Reading an antibody interface with V-type ATP synthase subunit F

The starting design is an antibody Fv set against helices and loops of subunit F of the V-type ATP synthase from a Methanomicrobiales archaeon.

Target sequence: MKMAVLGDEDLVWGMMLAGIRKARITKGPDDTREALNEWLRSPEIGVILLAGYAADQVRPFLSTVRKSRRLYPLIIEIRDESRRESNQSDPVGSERMGGTHGEGSHG

Starting design: VH: QVQLQQWGAGLLKPSETLSLTCGVYGESVSDYYWSWVRQPPGKRLEWIGEILGEDIKMYHPSLKSRVTISLDMSKNQFSLNLTSVTAADTAVYFCARNLDDDPFYFDPWGQGTLVTVSS VL: DIQMTQSPSFVSASVGDRVTITCRASQGISSYLAWYQQKPGKAPKLVIYAASTLQSGVPSRFSGSGSGTEFTLTISSLQPEDFATYYCQHASADTSFGQGTKLEIK

Co-folded model of the target and the binder:
Amino acid sequence: MKMAVLGDEDLVWGMMLAGIRKARITKGPDDTREALNEWLRSPEIGVILLAGYAADQVRPFLSTVRKSRRLYPLIIEIRDESRRESNQSDPVGSERMGGTHGEGSHG
Amino acid sequence: QVQLQQWGAGLLKPSETLSLTCGVYGESVSDYYWSWVRQPPGKRLEWIGEILGEDIKMYHPSLKSRVTISLDMSKNQFSLNLTSVTAADTAVYFCARNLDDDPFYFDPWGQGTLVTVSS
Amino acid sequence: DIQMTQSPSFVSASVGDRVTITCRASQGISSYLAWYQQKPGKAPKLVIYAASTLQSGVPSRFSGSGSGTEFTLTISSLQPEDFATYYCQHASADTSFGQGTKLEIK
Repeated sequence: MKMAVLGDEDLVWGMMLAGIRKARITKGPDDTREALNEWLRSPEIGVILLAGYAADQVRPFLSTVRKSRRLYPLIIEIRDESRRESNQSDPVGSERMGGTHGEGSHG
Repeated sequence: QVQLQQWGAGLLKPSETLSLTCGVYGESVSDYYWSWVRQPPGKRLEWIGEILGEDIKMYHPSLKSRVTISLDMSKNQFSLNLTSVTAADTAVYFCARNLDDDPFYFDPWGQGTLVTVSS
Repeated sequence: DIQMTQSPSFVSASVGDRVTITCRASQGISSYLAWYQQKPGKAPKLVIYAASTLQSGVPSRFSGSGSGTEFTLTISSLQPEDFATYYCQHASADTSFGQGTKLEIK
């Protein structure tokens, strides 16, 4: 079984350097769905590595595939720590914005 | 036990739209890929396309511009529309279930519908 | 396109005979191959998939073997209900079927 990768340029080039030969830089949700559809019909592909932001853009598609009885390929979402951190929180230095920046919660 | 029953008009004139329906009994239509396959008289089988859920579809490239496969979850059915038919579209048309762990193979099949395109 | 070629096109055999049908792919297809049985006026029935896996409900006298470009379907002791046309299928995004082998009673 082979692996494929689908995502942004950094992920795709990194995985190609690691030896993955099935790789595609996605240009948007339609392109992501097209690539996934193609690879779903490729019996040699057992694992698809999918950039997390691209997965978010096609959530209904992934839900449909995962609800089916089909086991392979496994579609594994790759988390982008840089993108996740930028989207989720302000820098520590901006905590002075009181009420709406309740980062003081402990947990 | 899964059973497929298909229906639709079997005699068409050139340029008409072929429309067939396959009813699924014993399984949920949402659980599997479902395919349409045709067989021109005395010739080999030809895969037309497949559907998973209402929104995941793949069609044979030679038919892509004329084919629509649709799925109706409330009726547990899926359908085939083929537009602008010609004599070359004369065939027995089968609906089929793709296998679950190897969705590249087909079992079971519907009973088949002979579609004849006359002049 | 991967072209599937079956041989022989026609087999005449008696009940109890061992029959072997061959399918060749124009390129290597690993083990992504199926065999179907079709009787006149009927839908195909899956016999073997993944080159050698027997489909549920198919008698054990049927077996499949091969990988790459050469595949065989074998019926170890032919029964009256086995007379049919047999098709191989390459299973992939570019799915194609063989032209068929007709198995007749001698």

Residues are numbered sequentially along each chain, and antibody residues are marked VH or VL. All structures and binding effects here come from computation, not experiment.

CDR-H2 lies against the target's helical residues Phe61, Thr64 and Val65. The target's Arg41 meets VH Glu50, VH Phe104 and CDR-L3, while its loop residues Arg69 and Arg70 face CDR-H1 and CDR-H3. Each candidate is compared with the working design, the best so far.

Is VH I56V an upgrade? Yes, it is predicted to be. This CDR-H2 residue loses a methyl group but still packs against the target's Phe61 and Thr64. VH Asp55 gains contact with target Pro60, while VH Asp31 lets go of Arg69. The smaller side chain may let the loop settle more comfortably. This becomes the working design.

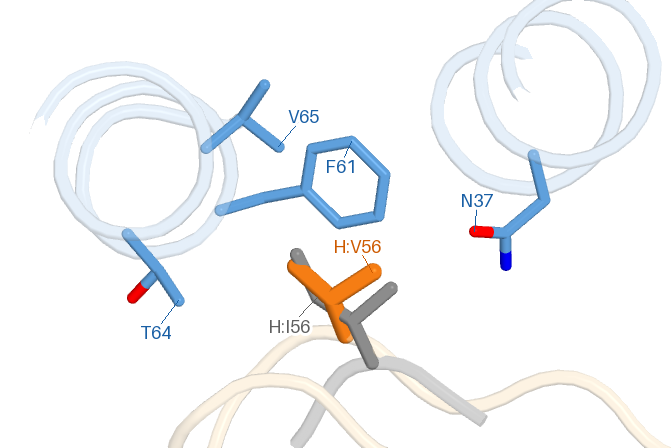
VH I56V beside the target's Phe61 and Thr64, with the old side chain gray, the new one orange and target residues blue. Only one of the repeated predictions is pictured each time, with dashes for its possible hydrogen bonds; the text goes by what most predictions agree on, which may be fewer bonds.

Does the antibody bind better with VH D55E and V56I together? No, it is predicted to bind worse. Both CDR-H2 residues touch more of the target, Glu55 adding Phe61 and Thr64 and Ile56 adding Val65. However, position 55 loses its hydrogen bond to Thr64, and VH Lys57 loses its backbone hydrogen bond to target Asn37. Restoring isoleucine may be the cost, but the pair cannot show that. Val56 and Asp55 stay.

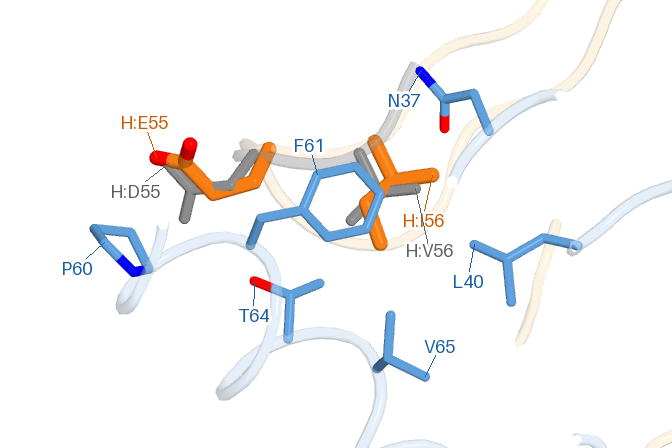
VH D55E and V56I near the target's Pro60, Phe61, Thr64 and Val65.

What does VL S92F do to affinity? Predicted affinity decreases. In CDR-L3, serine makes a backbone hydrogen bond with the target's Arg41, which phenylalanine trades for packing on Pro43. VH Tyr32 and Tyr33 also lose their hydrogen bonds to target Arg69 and Arg70, suggesting that the ring disturbs the wider fit. Serine stays.

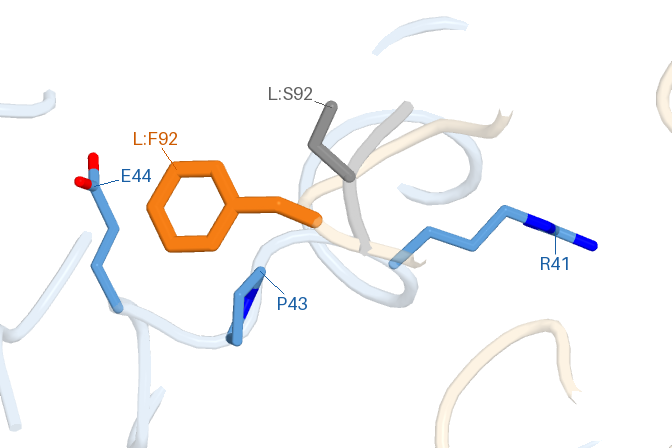
VL S92F with the target's Arg41, Pro43 and Glu44.

Is VL Y32L worth pursuing? No, its modelled binding is far worse. The CDR-L1 tyrosine rests on the target's Pro43 and Glu44, whereas leucine finds no lasting contact. The antibody shifts, gaining some contacts and losing others. The broad ring seems to brace this edge of the interface, and it is kept.

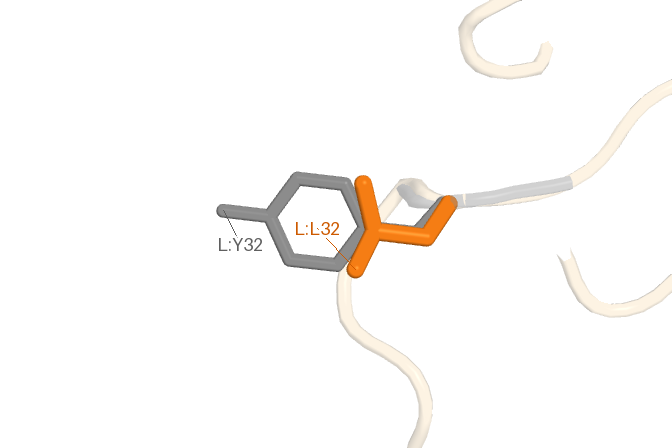
VL Y32L, with the old antibody laid onto the new pose and no target residue close enough to draw.

Is VH D101G an upgrade? No, the prediction is more of a sidegrade. The CDR-H3 aspartate packs against the target's Leu71, while glycine only grazes Arg69, Arg70 and Leu71. That packing apparently adds little, and the working design is unchanged.

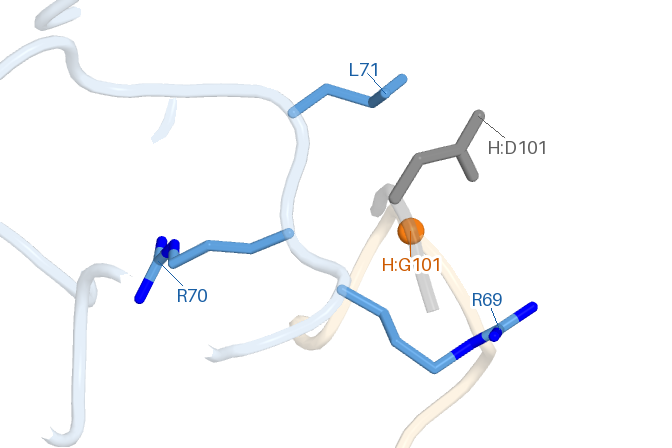
VH D101G near the target's Arg69, Arg70 and Leu71.

Does the antibody bind better with VH L52V? No, far worse, according to the prediction. Leucine in CDR-H2 spans the target's Thr64 and Ser68, but the shorter valine reaches only Thr64. VH Asp55 also leaves target Pro60, and contacts gained at Arg69 and Val65 do not compensate. Leucine's reach appears to matter, so it stays.

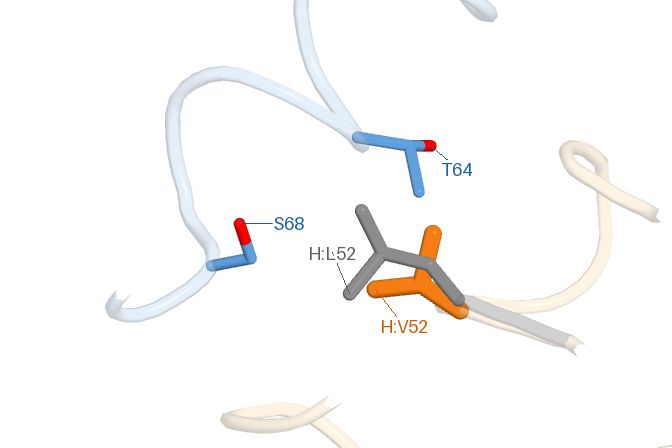
VH L52V with the target's Thr64 and Ser68, the old antibody laid onto the new pose.

How does VH G53T affect affinity? Computed affinity falls sharply. The CDR-H2 glycine only brushes the target's Thr64, yet with threonine the complex cannot be modelled reliably. There may be no room for a side chain, or the loop may need a backbone shape that glycine adopts easily. Glycine remains.

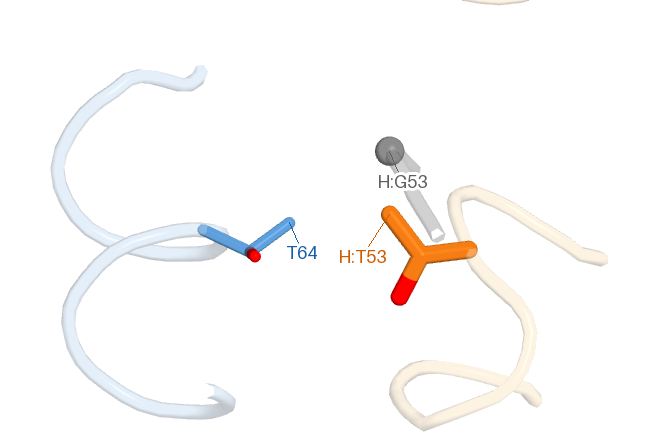
VH G53T beside the target's Thr64.

Is VH V56L worth pursuing? No, it is expected to bind far worse. Valine sits against the target's Phe61 and Thr64, while leucine yields no dependable binding arrangement. Since isoleucine, an isomer of leucine, is accommodated here, shape probably matters as well as size: valine and isoleucine both branch next to the backbone. Valine is retained.

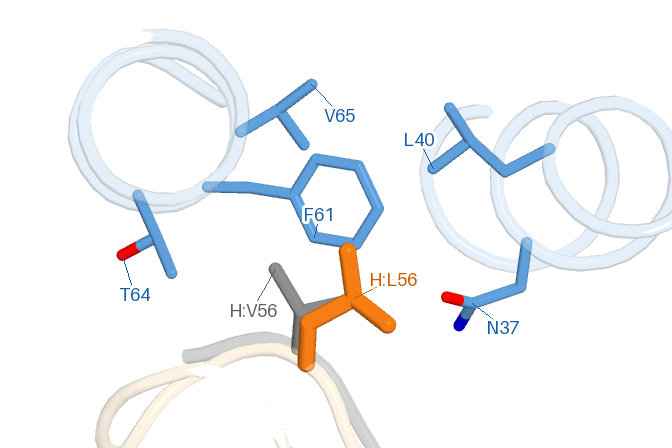
VH V56L near the target's Phe61, Thr64 and Val65.

Is VH E50Y an upgrade? No, it is a large predicted downgrade. This CDR-H2 glutamate packs against the target's Arg41 and forms a salt bridge with it. Tyrosine removes the charge and adds bulk, and the antibody's placement becomes uncertain. Either change could be responsible, and glutamate stays.

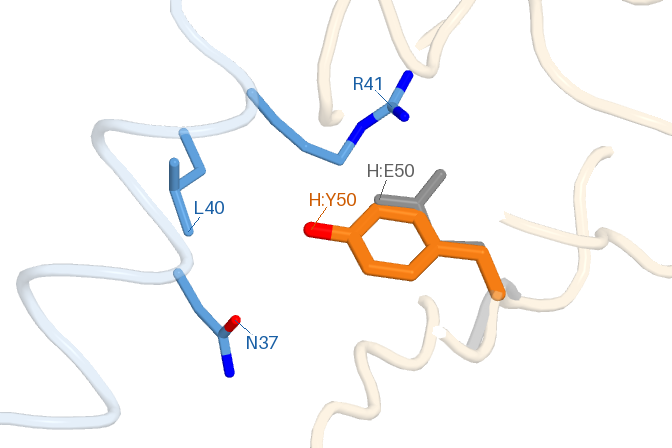
VH E50Y near the target's Arg41, with the variant laid onto the earlier design's pose.

Does the antibody bind better with VL S92D and T95E? No, predicted binding is about the same. In CDR-L3, Asp92 keeps the backbone hydrogen bond to the target's Arg41, and Glu95 forms a salt bridge with that arginine, which threonine hardly reached. Meanwhile, hydrogen bonds from VL Ala93 to Arg41 and from VH Tyr32 to target Arg69 disappear. Gains and losses may cancel, and neither mutation is adopted.

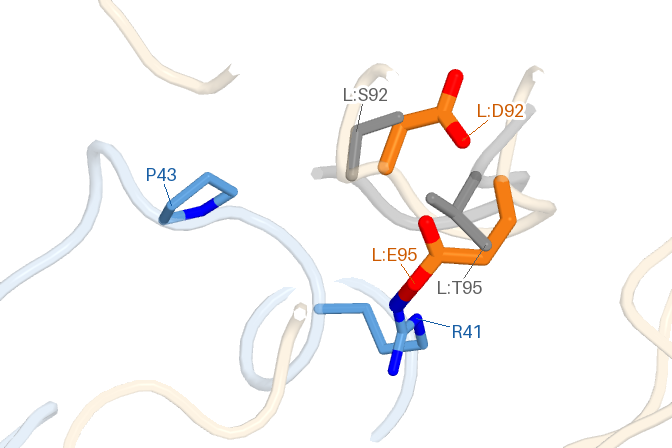
VL S92D and T95E with the target's Arg41 and Pro43.

What happens to affinity with VH D31Q? It decreases in the prediction. Both aspartate and glutamine at this CDR-H1 position merely skim the target's Arg69, so contacts do not explain the result. Losing a negative charge near an arginine is a plausible cause. Aspartate is kept.

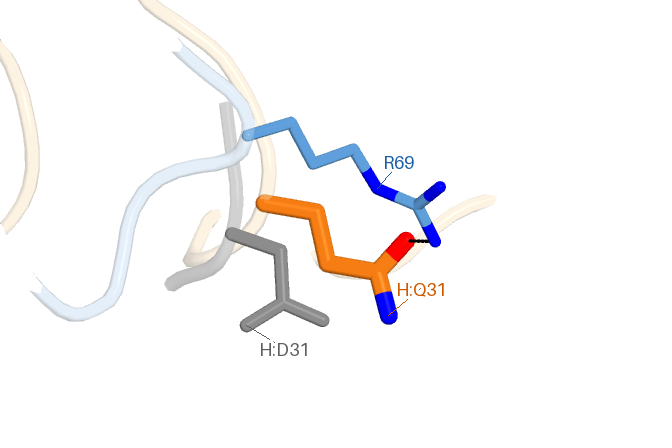
VH D31Q near the target's Arg69.

Is VH L52Y worth pursuing? No, computed binding is far worse. Tyrosine keeps leucine's packing on the target's Thr64 and Ser68 and adds hydrogen bonds to the backbone of Lys67 and Ser68, although VH Tyr32 loses packing on Arg69. These contacts give no clear explanation. With valine also faring badly, the site may suit leucine's particular size and shape, so leucine remains.

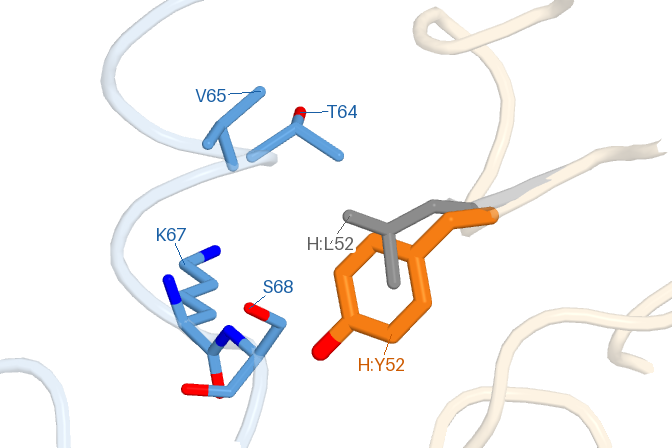
VH L52Y among the target's Thr64, Val65, Lys67 and Ser68.

Are VH D55E and D102N together an upgrade? Yes, a predicted upgrade. Glu55 in CDR-H2 keeps the contact with the target's Pro60 but loses the hydrogen bond to Thr64. Position 102, in CDR-H3, has no persistent target contact before or after. The contacts do not account for the gain, and neither mutation can be credited alone, particularly as D55E also appeared in a poorer pair. Both enter the working design.

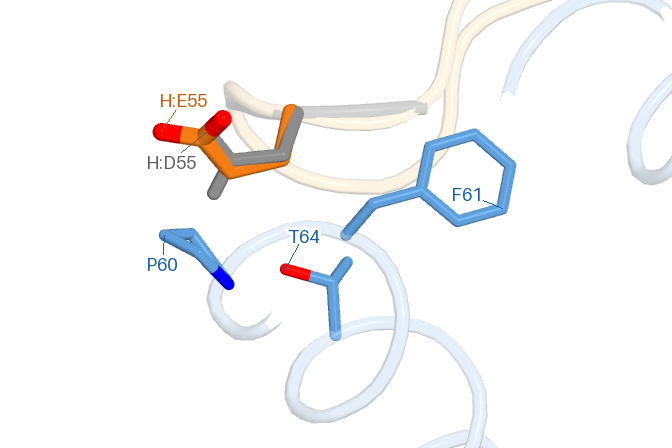
VH D55E beside the target's Pro60, Phe61 and Thr64.

Does the antibody bind better with VH Y33N? No, its modelled binding is worse. The CDR-H1 tyrosine both packs against the target's Arg70 and hydrogen-bonds to it. Asparagine is polar but probably too short to do either, and VH Pro103 loses Arg70 as well. Tyrosine stays.

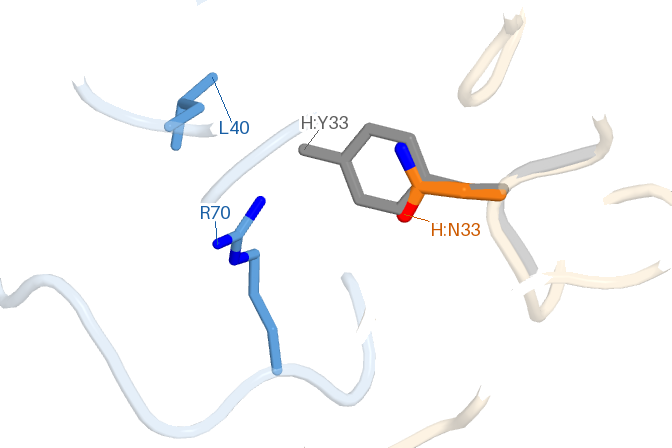
VH Y33N with the target's Leu40 and Arg70.

What effect does VH F104W have on affinity? The prediction shows no discernible effect. Tryptophan preserves this CDR-H3 residue's packing on the target's Arg41 and Pro43 and adds hydrogen bonding to the backbone of Leu40 and Arg41. New hydrogen bonds must replace those made with water, which may explain the lack of gain. Phenylalanine is retained.

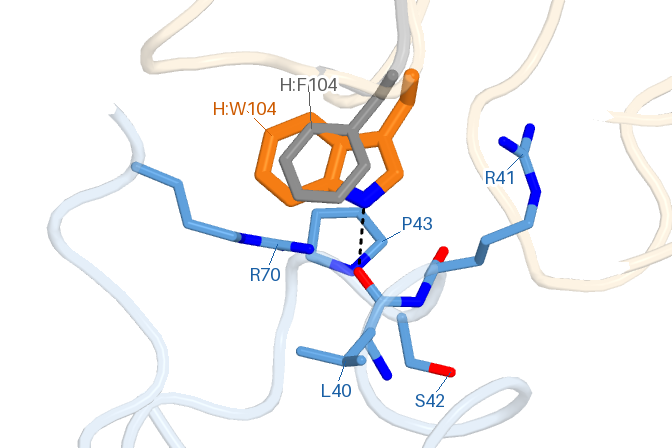
VH F104W near the target's Leu40, Arg41 and Pro43.

Is VH Y32W worth pursuing? Yes, it is predicted to bind better. In CDR-H1, tyrosine's hydrogen bond to the target's Arg69 gives way to tryptophan packing on both Arg69 and Arg70. VH Glu27 gains a salt bridge to Arg69, VH Asp31 regains its backbone hydrogen bond there, and VH Leu52 reaches target Val65, although VH Asp100 and Pro103 lose packing on the arginines. The larger ring likely offers both arginines a better surface. The mutation is carried forward.

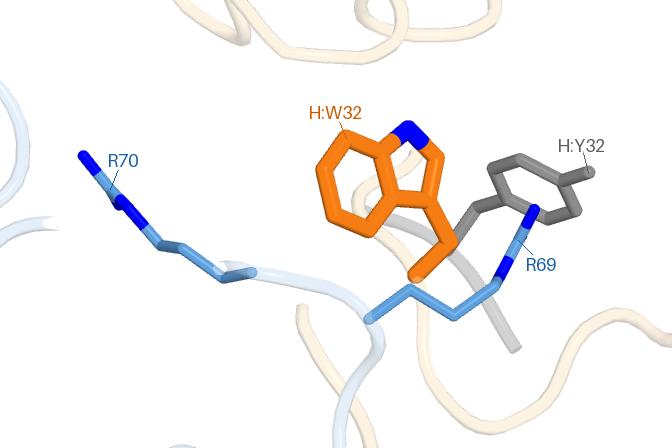
VH Y32W with the target's Arg69 and Arg70.

The best design overall carries VH Y32W, D55E, I56V and D102N. It is predicted to bind far better than the starting design, and its interface is modelled with confidence.

Final design: VH: QVQLQQWGAGLLKPSETLSLTCGVYGESVSDWYWSWVRQPPGKRLEWIGEILGEEVKMYHPSLKSRVTISLDMSKNQFSLNLTSVTAADTAVYFCARNLDDNPFYFDPWGQGTLVTVSS VL: DIQMTQSPSFVSASVGDRVTITCRASQGISSYLAWYQQKPGKAPKLVIYAASTLQSGVPSRFSGSGSGTEFTLTISSLQPEDFATYYCQHASADTSFGQGTKLEIK

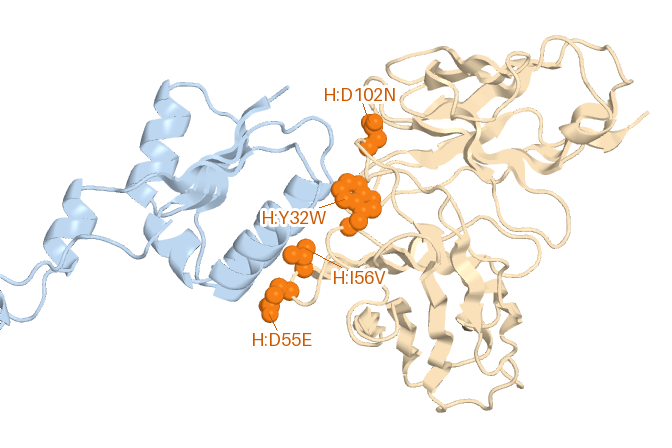
The whole final complex, with the target pale blue, the antibody pale orange and side chains that differ from the start as orange spheres.

For the target's Arg69 and Arg70, the predictions favor aromatic rings with acids nearby: VH Trp32 and Tyr33 for packing, and VH Glu27, Asp31 and Asp100 for salt bridges to Arg69. For the target's Arg41, they favor keeping the charge partner VH Glu50, with either phenylalanine or tryptophan at VH 104. The target's Pro43 and Glu44 are better served by tyrosine than leucine at VL 32.

Along the target's Phe61, Thr64, Val65 and Ser68, the predictions favor a closely fitted CDR-H2, with leucine at VH 52, glycine at VH 53 and valine at VH 56. They argue against reshaping those side chains, putting a bulky ring at VL 92, or removing the acids at VH 31 and VH 50. Extra hydrogen bonds or salt bridges alone do not reliably improve predicted binding to this target.